# Fitting a helical minibinder to a cupin surface

How can a helical protein cover an exposed β-sheet where greasy side chains and tyrosines lie beside charged groups? It must bury the nonpolar surface while leaving polar atoms with partners or access to water. That is the problem posed by this target, a bacterial mannose-6-phosphate isomerase-like protein of the cupin superfamily.

Target sequence: MDIKPEDLPVKVEKPWGYEIWYAWTDIYVGKIIHVNAGQKLSLQYHNHKDETSYLLKGRMKLTKGATVDTLTITEIGEGHQWRNRPLEIHTIEAIEDSDVLEVSTPQLDDVVRLQDAYGREGTSAP

Starting binder: DKNLEILEEELEKILKDLSGSPEKLKHLRRAIKATIIILEAGAKIAGKKERKNLEKNIKVFKKIYEKALKQ

Predicted complex (target, then binder):
């Protein structure tokens, strides 16, 4: 799917839920990320993308770390804010249906997937 | 605008799911207000077409913010 900034807002289906991309400029992207209960995103990092997220609704497990061997897992609820800097390994898993508000720098295809429950390891598609 | 309806329907669904909790509504209002600030800053530096689209998105977020205040 070839999405352009002019097409936004757009719903992007994912194996774990969906995203709504509502803004895409030269300097940032804004998304709402919906994760279905029990599902999780790829364990991943970005080479350049810097993102900040805010848990709007639900409960999640947040995994973060500098290396696969140093990952920590934190349970988070509504109001929690976190940032993923470039090269920081991260993922989120929904304990219940959850909605995340995210702003990031605009590198939408800058994803390196290390582990994926849906067979997408090593892919970079958004 | 059908694309804006997608955004508005999602935000309204989230608002409805939280409407029974003043504490959760507070967090939603904070997140929406921060988003409006970011989008308004982006609109100031955007090109003409991009600014028009951002202004439409800003109106949706403001509408939801006002609804959240009235809960």

All structures and outcomes here are computed from models of the interface rather than measured. Each mutant carries swaps in the binder and is compared with the parent sequence, the best design up to that point.

## 1. I14F

What does the aromatic swap I14F do in helix 1?

Prediction: It is strongly deleterious. Binder Ile14 rests against target Asp99, but the mutant cannot be placed reliably on the target. The ring may be too bulky for this spot.

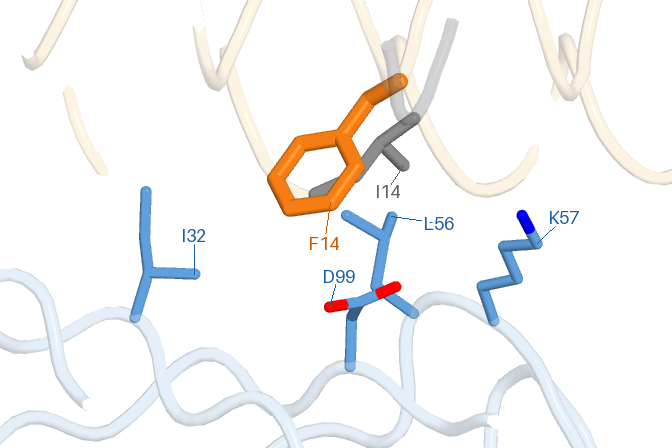
I14F near target Leu56 and Asp99, with the old side chain gray, the new one orange and target residues blue. In every panel, a dashed line is a polar contact in that particular model; some don't hold up in repeat predictions, and the text doesn't count them.

## 2. E10R/F61L

How does the binder respond to E10R/F61L?

Prediction: The pair is strongly deleterious. In the parent sequence, Glu10 hydrogen-bonds to target Tyr18 and touches Ile20 and Ile32, while binder Phe61 meets target Tyr22. Arginine might seem to suit the target's nearby Asp99, yet no dependable complex emerges, and neither swap can be blamed alone.

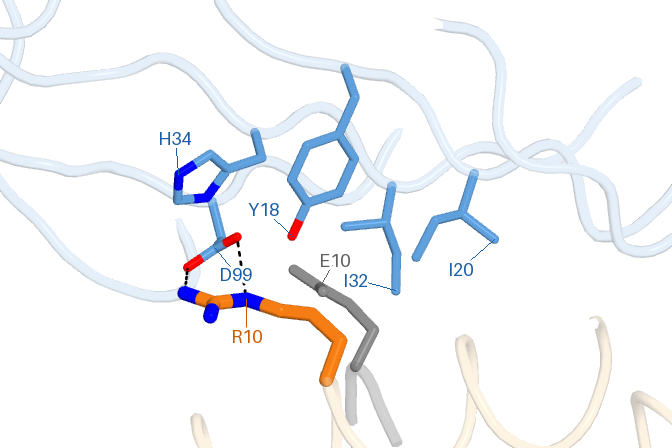
E10R near target Tyr18, Ile20 and Asp99.

## 3. E10Y/G47D

What follows from E10Y/G47D, in helix 1 and a loop?

Prediction: The effect is neutral, and the parent sequence stays. Binder Tyr10 hydrogen-bonds to target Asp99 instead of Tyr18, removing a close pairing of negative charges. However, binder Ile6 and Leu11 lose their nonpolar contacts, which may offset the gain. Loop position 47 has no lasting target contact in either form.

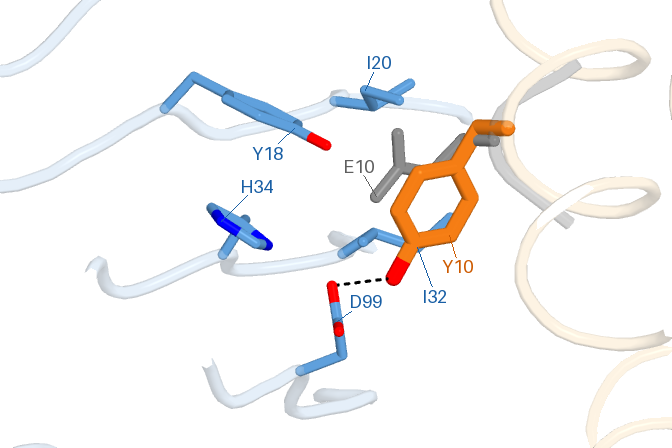
E10Y beside target Tyr18, Ile32 and Asp99.

## 4. I38M

What happens when I38M puts an unbranched side chain in helix 2?

Prediction: The swap is beneficial and enters the parent sequence. Binder Met38 keeps isoleucine's contacts with target Tyr28 and Val103, and its backbone gains a hydrogen bond to that tyrosine. Flexible methionine plausibly settles more easily onto this nonpolar patch.

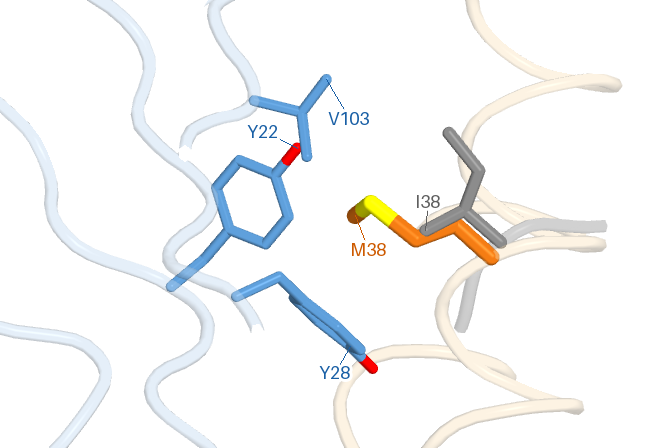
I38M with target Tyr22, Tyr28 and Val103.

## 5. E10V/A31V

How do the two valines of E10V/A31V fare?

Prediction: They are strongly deleterious together. Binder Val10 still touches target Tyr18 but gives up the hydrogen bond and the Ile20 contact. Binder Val31 reaches beyond target Tyr54 to Leu56 and Leu101, while binder Asn3, Ile6 and Leu18 lose interactions. The added contacts may come at the cost of displacing helix 1.

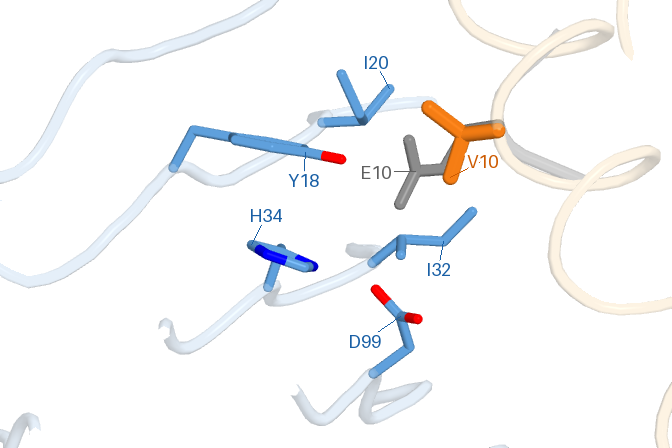
E10V beside target Tyr18 and Ile20.

## 6. E10Y/I14K/D17Y/M38S

What is the combined effect of E10Y/I14K/D17Y/M38S?

Prediction: This mutant is strongly deleterious. It has no trustworthy bound arrangement, so only the old contacts offer clues. The swaps remove binder Asp17, which forms a salt bridge with target Lys57, and the nonpolar side chains at binder positions 14 and 38. Any of these losses could contribute.

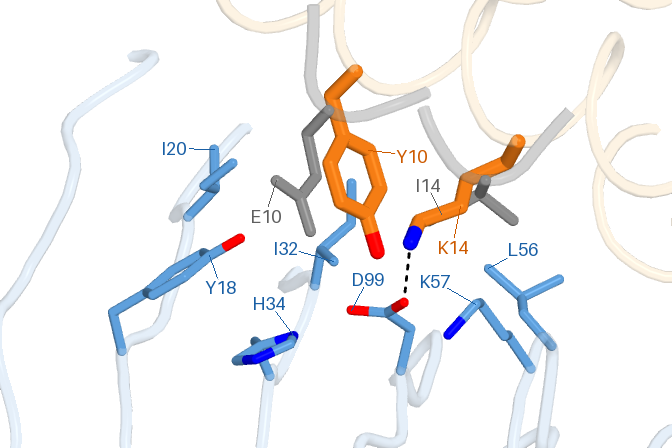
E10Y and I14K near target Tyr18, Lys57 and Asp99.

## 7. K13R/L28F

What comes of K13R/L28F, spanning helices 1 and 2?

Prediction: The combination is beneficial, and both swaps are carried forward. Binder Lys13 only grazes target Tyr18 and His34, whereas arginine's broad guanidinium group hydrogen-bonds to His34 and forms a salt bridge with Asp99. Binder Phe28 touches target Leu56 less than leucine does. The new polar contacts are a tempting explanation, but this mutant does not separate the swaps.

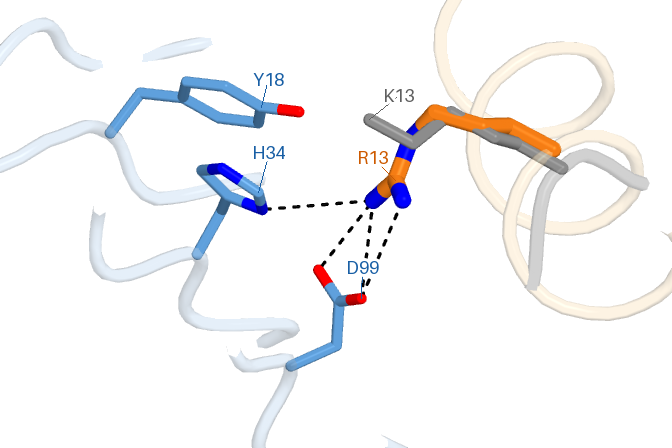
K13R with target Tyr18, His34 and Asp99.

## 8. L18H/H27Y/M38I/N57I

How does L18H/H27Y/M38I/N57I affect the design?

Prediction: The result is strongly deleterious. Binder Tyr27 loses histidine's contacts with target Glu78 and Gly79, along with the backbone hydrogen bond to Tyr54. Binder Ile38 undoes an earlier gain and no longer reaches target Val103. These losses apparently outweigh a hydrogen bond from binder His18 to the target's Leu56 backbone and new packing by binder Ile57.

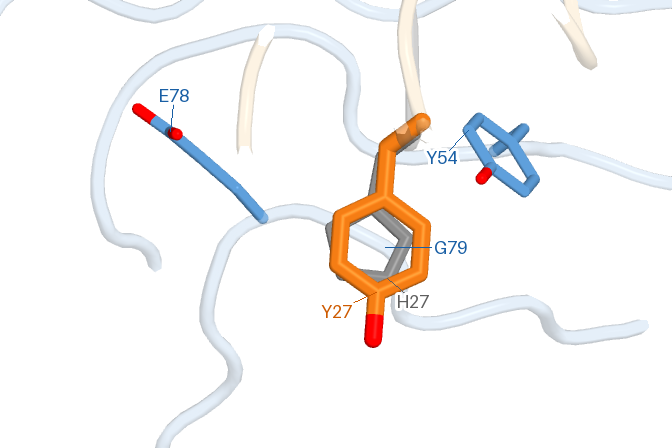
H27Y near target Tyr54, Glu78 and Gly79.

## 9. E10D/L11P

What do the adjacent swaps E10D/L11P do?

Prediction: They are deleterious. The binder's shorter Asp10 keeps the hydrogen bond to target Tyr18 but loses Ile20, and binder Pro11 still meets target Ile32. Proline lacks the amide hydrogen that a helix uses, so distortion may explain why binder Leu4 leaves target Pro9.

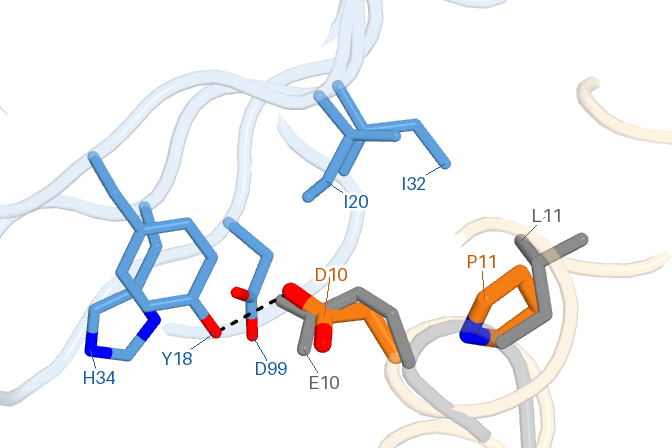
E10D and L11P near target Tyr18, Ile20 and Ile32.

## 10. L11V/K49L

Where does L11V/K49L leave the design?

Prediction: The mutant is neutral and is not retained. Binder Val11 only brushes target Ile32, while binder Leu49 lies against target Glu6 as lysine does. Slightly thinner packing at binder position 11 seems tolerable in this combination.

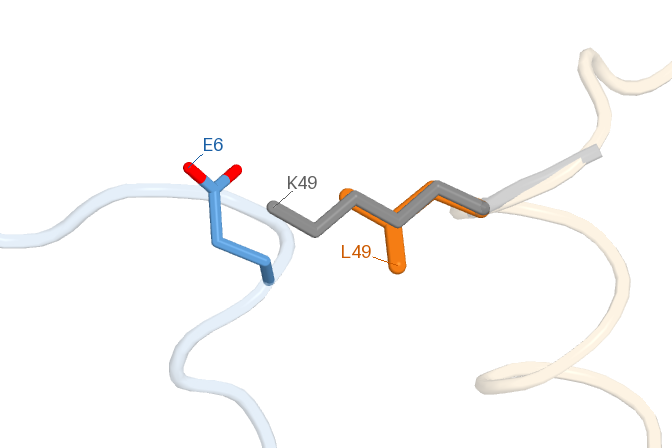
K49L beside target Glu6.

## 11. L4F/E10A/H27N/N53R

What is the net effect of L4F/E10A/H27N/N53R?

Prediction: It is neutral, leaving the parent sequence unchanged. Binder Ala10 loses the hydrogen bond to target Tyr18, and binder Asn27 keeps only its backbone bond to target Tyr54. Meanwhile, binder Arg53 hydrogen-bonds to the target backbone at Glu6 and Leu8, and binder Phe4 stays on target Pro9. Gains and losses may cancel.

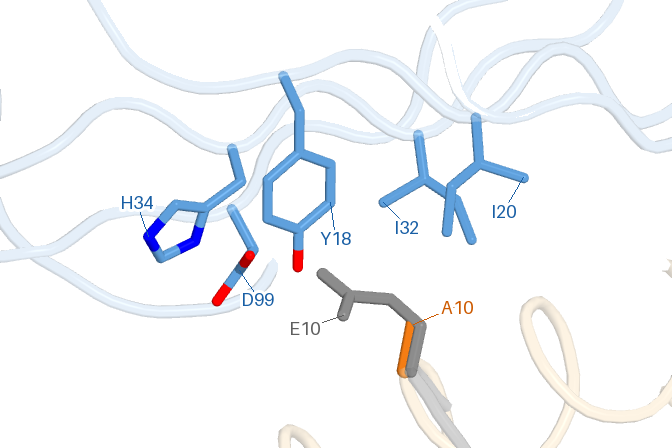
E10A near target Tyr18 and Ile20.

## 12. F28A

What happens when F28A removes a ring from helix 2?

Prediction: The swap is strongly deleterious. Both side chains make only glancing contact with target Leu56, so the interface contacts do not explain this. Binder Phe28 may instead support the packing of the binder's own helices.

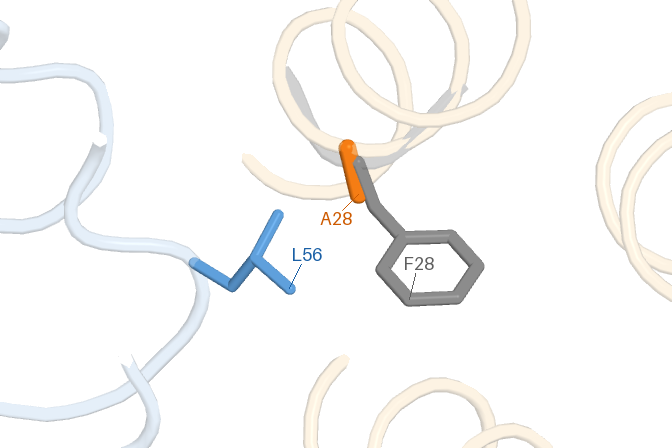
F28A beside target Leu56.

## 13. K24N/H27K

How does helix 2 take K24N/H27K?

Prediction: The effect is strongly deleterious. Binder Asn24 replaces a salt bridge to target Glu78 with a hydrogen bond. Binder Lys27 keeps its backbone bond but no longer lies against target Tyr54, Glu78 and Gly79. Moving the positive charge along the helix apparently cannot replace the original ion pair and ring.

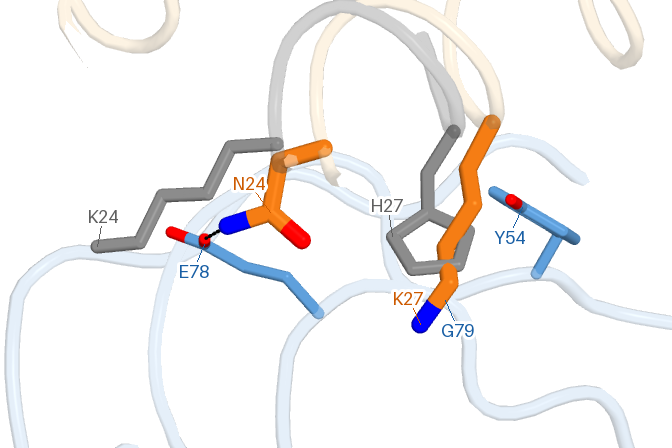
K24N and H27K with target Tyr54, Glu78 and Gly79.

## 14. E9D/D17E/H27F/N57I

What results from E9D/D17E/H27F/N57I?

Prediction: This set is beneficial, and the mutant becomes the parent sequence. Binder Phe27 preserves histidine's contacts with a less polar ring. Binder Ile57 trades a hydrogen bond to the target's Tyr22 backbone for packing against target Pro9 and Tyr22. Binder Glu17 maintains the salt bridge with target Lys57, though it nears Asp99, and binder Asp9 makes no steady contact. Better nonpolar burial is a plausible reason, but no swap is tested alone.

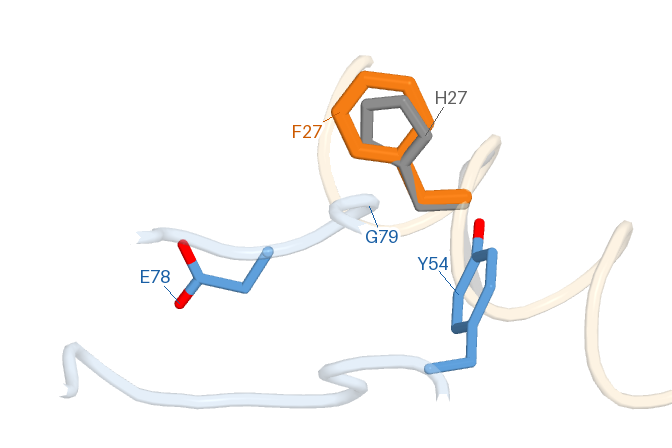
H27F with target Tyr54, Glu78 and Gly79.

## 15. E10W

What does the large indole of E10W bring?

Prediction: The swap is deleterious. Binder Trp10 spreads over target Tyr18, Ile20, Ile32 and Leu56, and hydrogen-bonds to Asp99 instead of Tyr18. Binder Leu11 and Ile14 lose their respective contacts with target Ile32 and Leu56, suggesting that the ring takes surface from its neighbours.

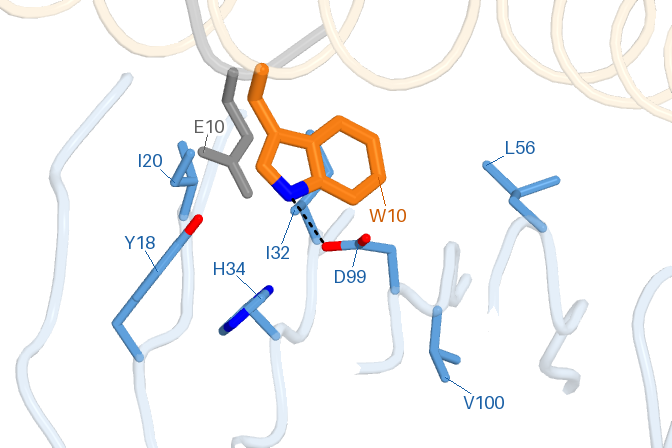
E10W among target Tyr18, Ile20, Ile32, Leu56 and Asp99.

## 16. L11V/F27H/R30Y/T35Y

How does L11V/F27H/R30Y/T35Y compare with the parent sequence?

Prediction: It is strongly deleterious. Binder Val11 loosens the contact with target Ile32, and binder His27 loses target Glu78. Binder Tyr35 meets target Leu101 and Val103 rather than Tyr22, while binder Tyr30 has no steady partner. Because Val11 and His27 are tolerated earlier, suspicion falls on the tyrosines, although neither is isolated.

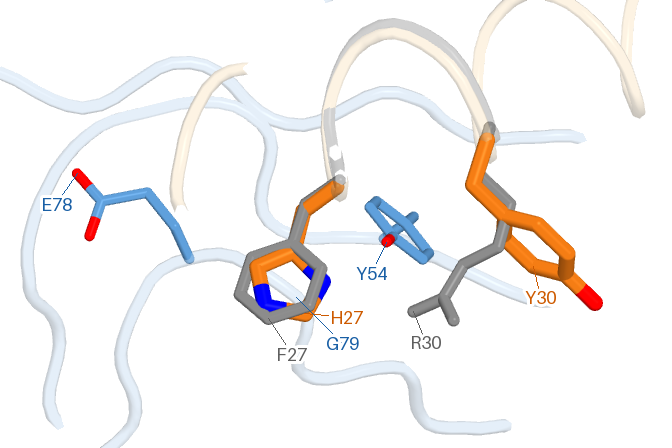
F27H and R30Y, shown with target Tyr54, Glu78 and Gly79.

## What this target wants from a binder

The best design overall is mutant 14, predicted to be far better than the start. It carries E9D/K13R/D17E/H27F/L28F/I38M/N57I.

Final binder: DKNLEILEDELERILKELSGSPEKLKFFRRAIKATIIMLEAGAKIAGKKERKNLEKIIKVFKKIYEKALKQ

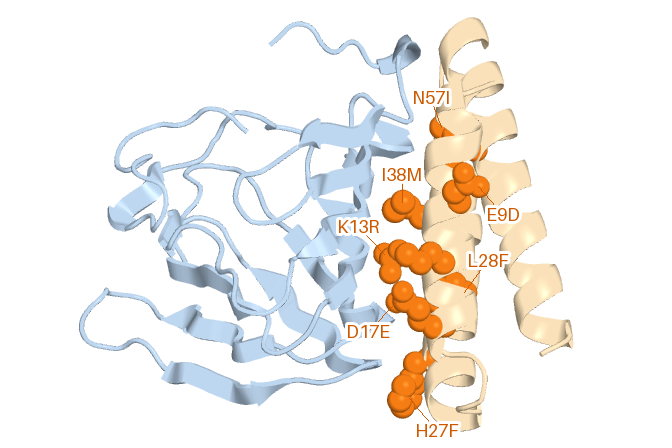
The final complex, with the target pale blue, the binder pale orange and side chains that differ from the start as orange spheres.

The predictions favor broad nonpolar coverage. In helix 1, binder Leu4 and Leu7 cover target Pro9, binder Leu11 meets target Ile32, and binder Ile14 meets target Leu56. In helix 2, they favor phenylalanine at position 27 against target Tyr54 and flexible methionine at 38 against target Tyr28 and Val103. Binder position 28 prefers a large hydrophobic side chain despite little target contact. In helix 3, binder Ile57 and Phe61 gather around target Tyr22.

The favored design also pairs charges: binder Arg13, Glu17 and Lys24 meet target Asp99, Lys57 and Glu78, respectively. Binder Glu10 hydrogen-bonds to target Tyr18, and no mutant replacing it comes out ahead, although tyrosine and alanine appear in neutral combinations.

The predictions argue against phenylalanine at binder position 14, tryptophan at 10 and alanine at 28. Less directly, they disfavor proline within helix 1 and losing the binder's Lys24 salt bridge together with the ring at 27. Added contacts tend not to help when neighbouring residues lose theirs.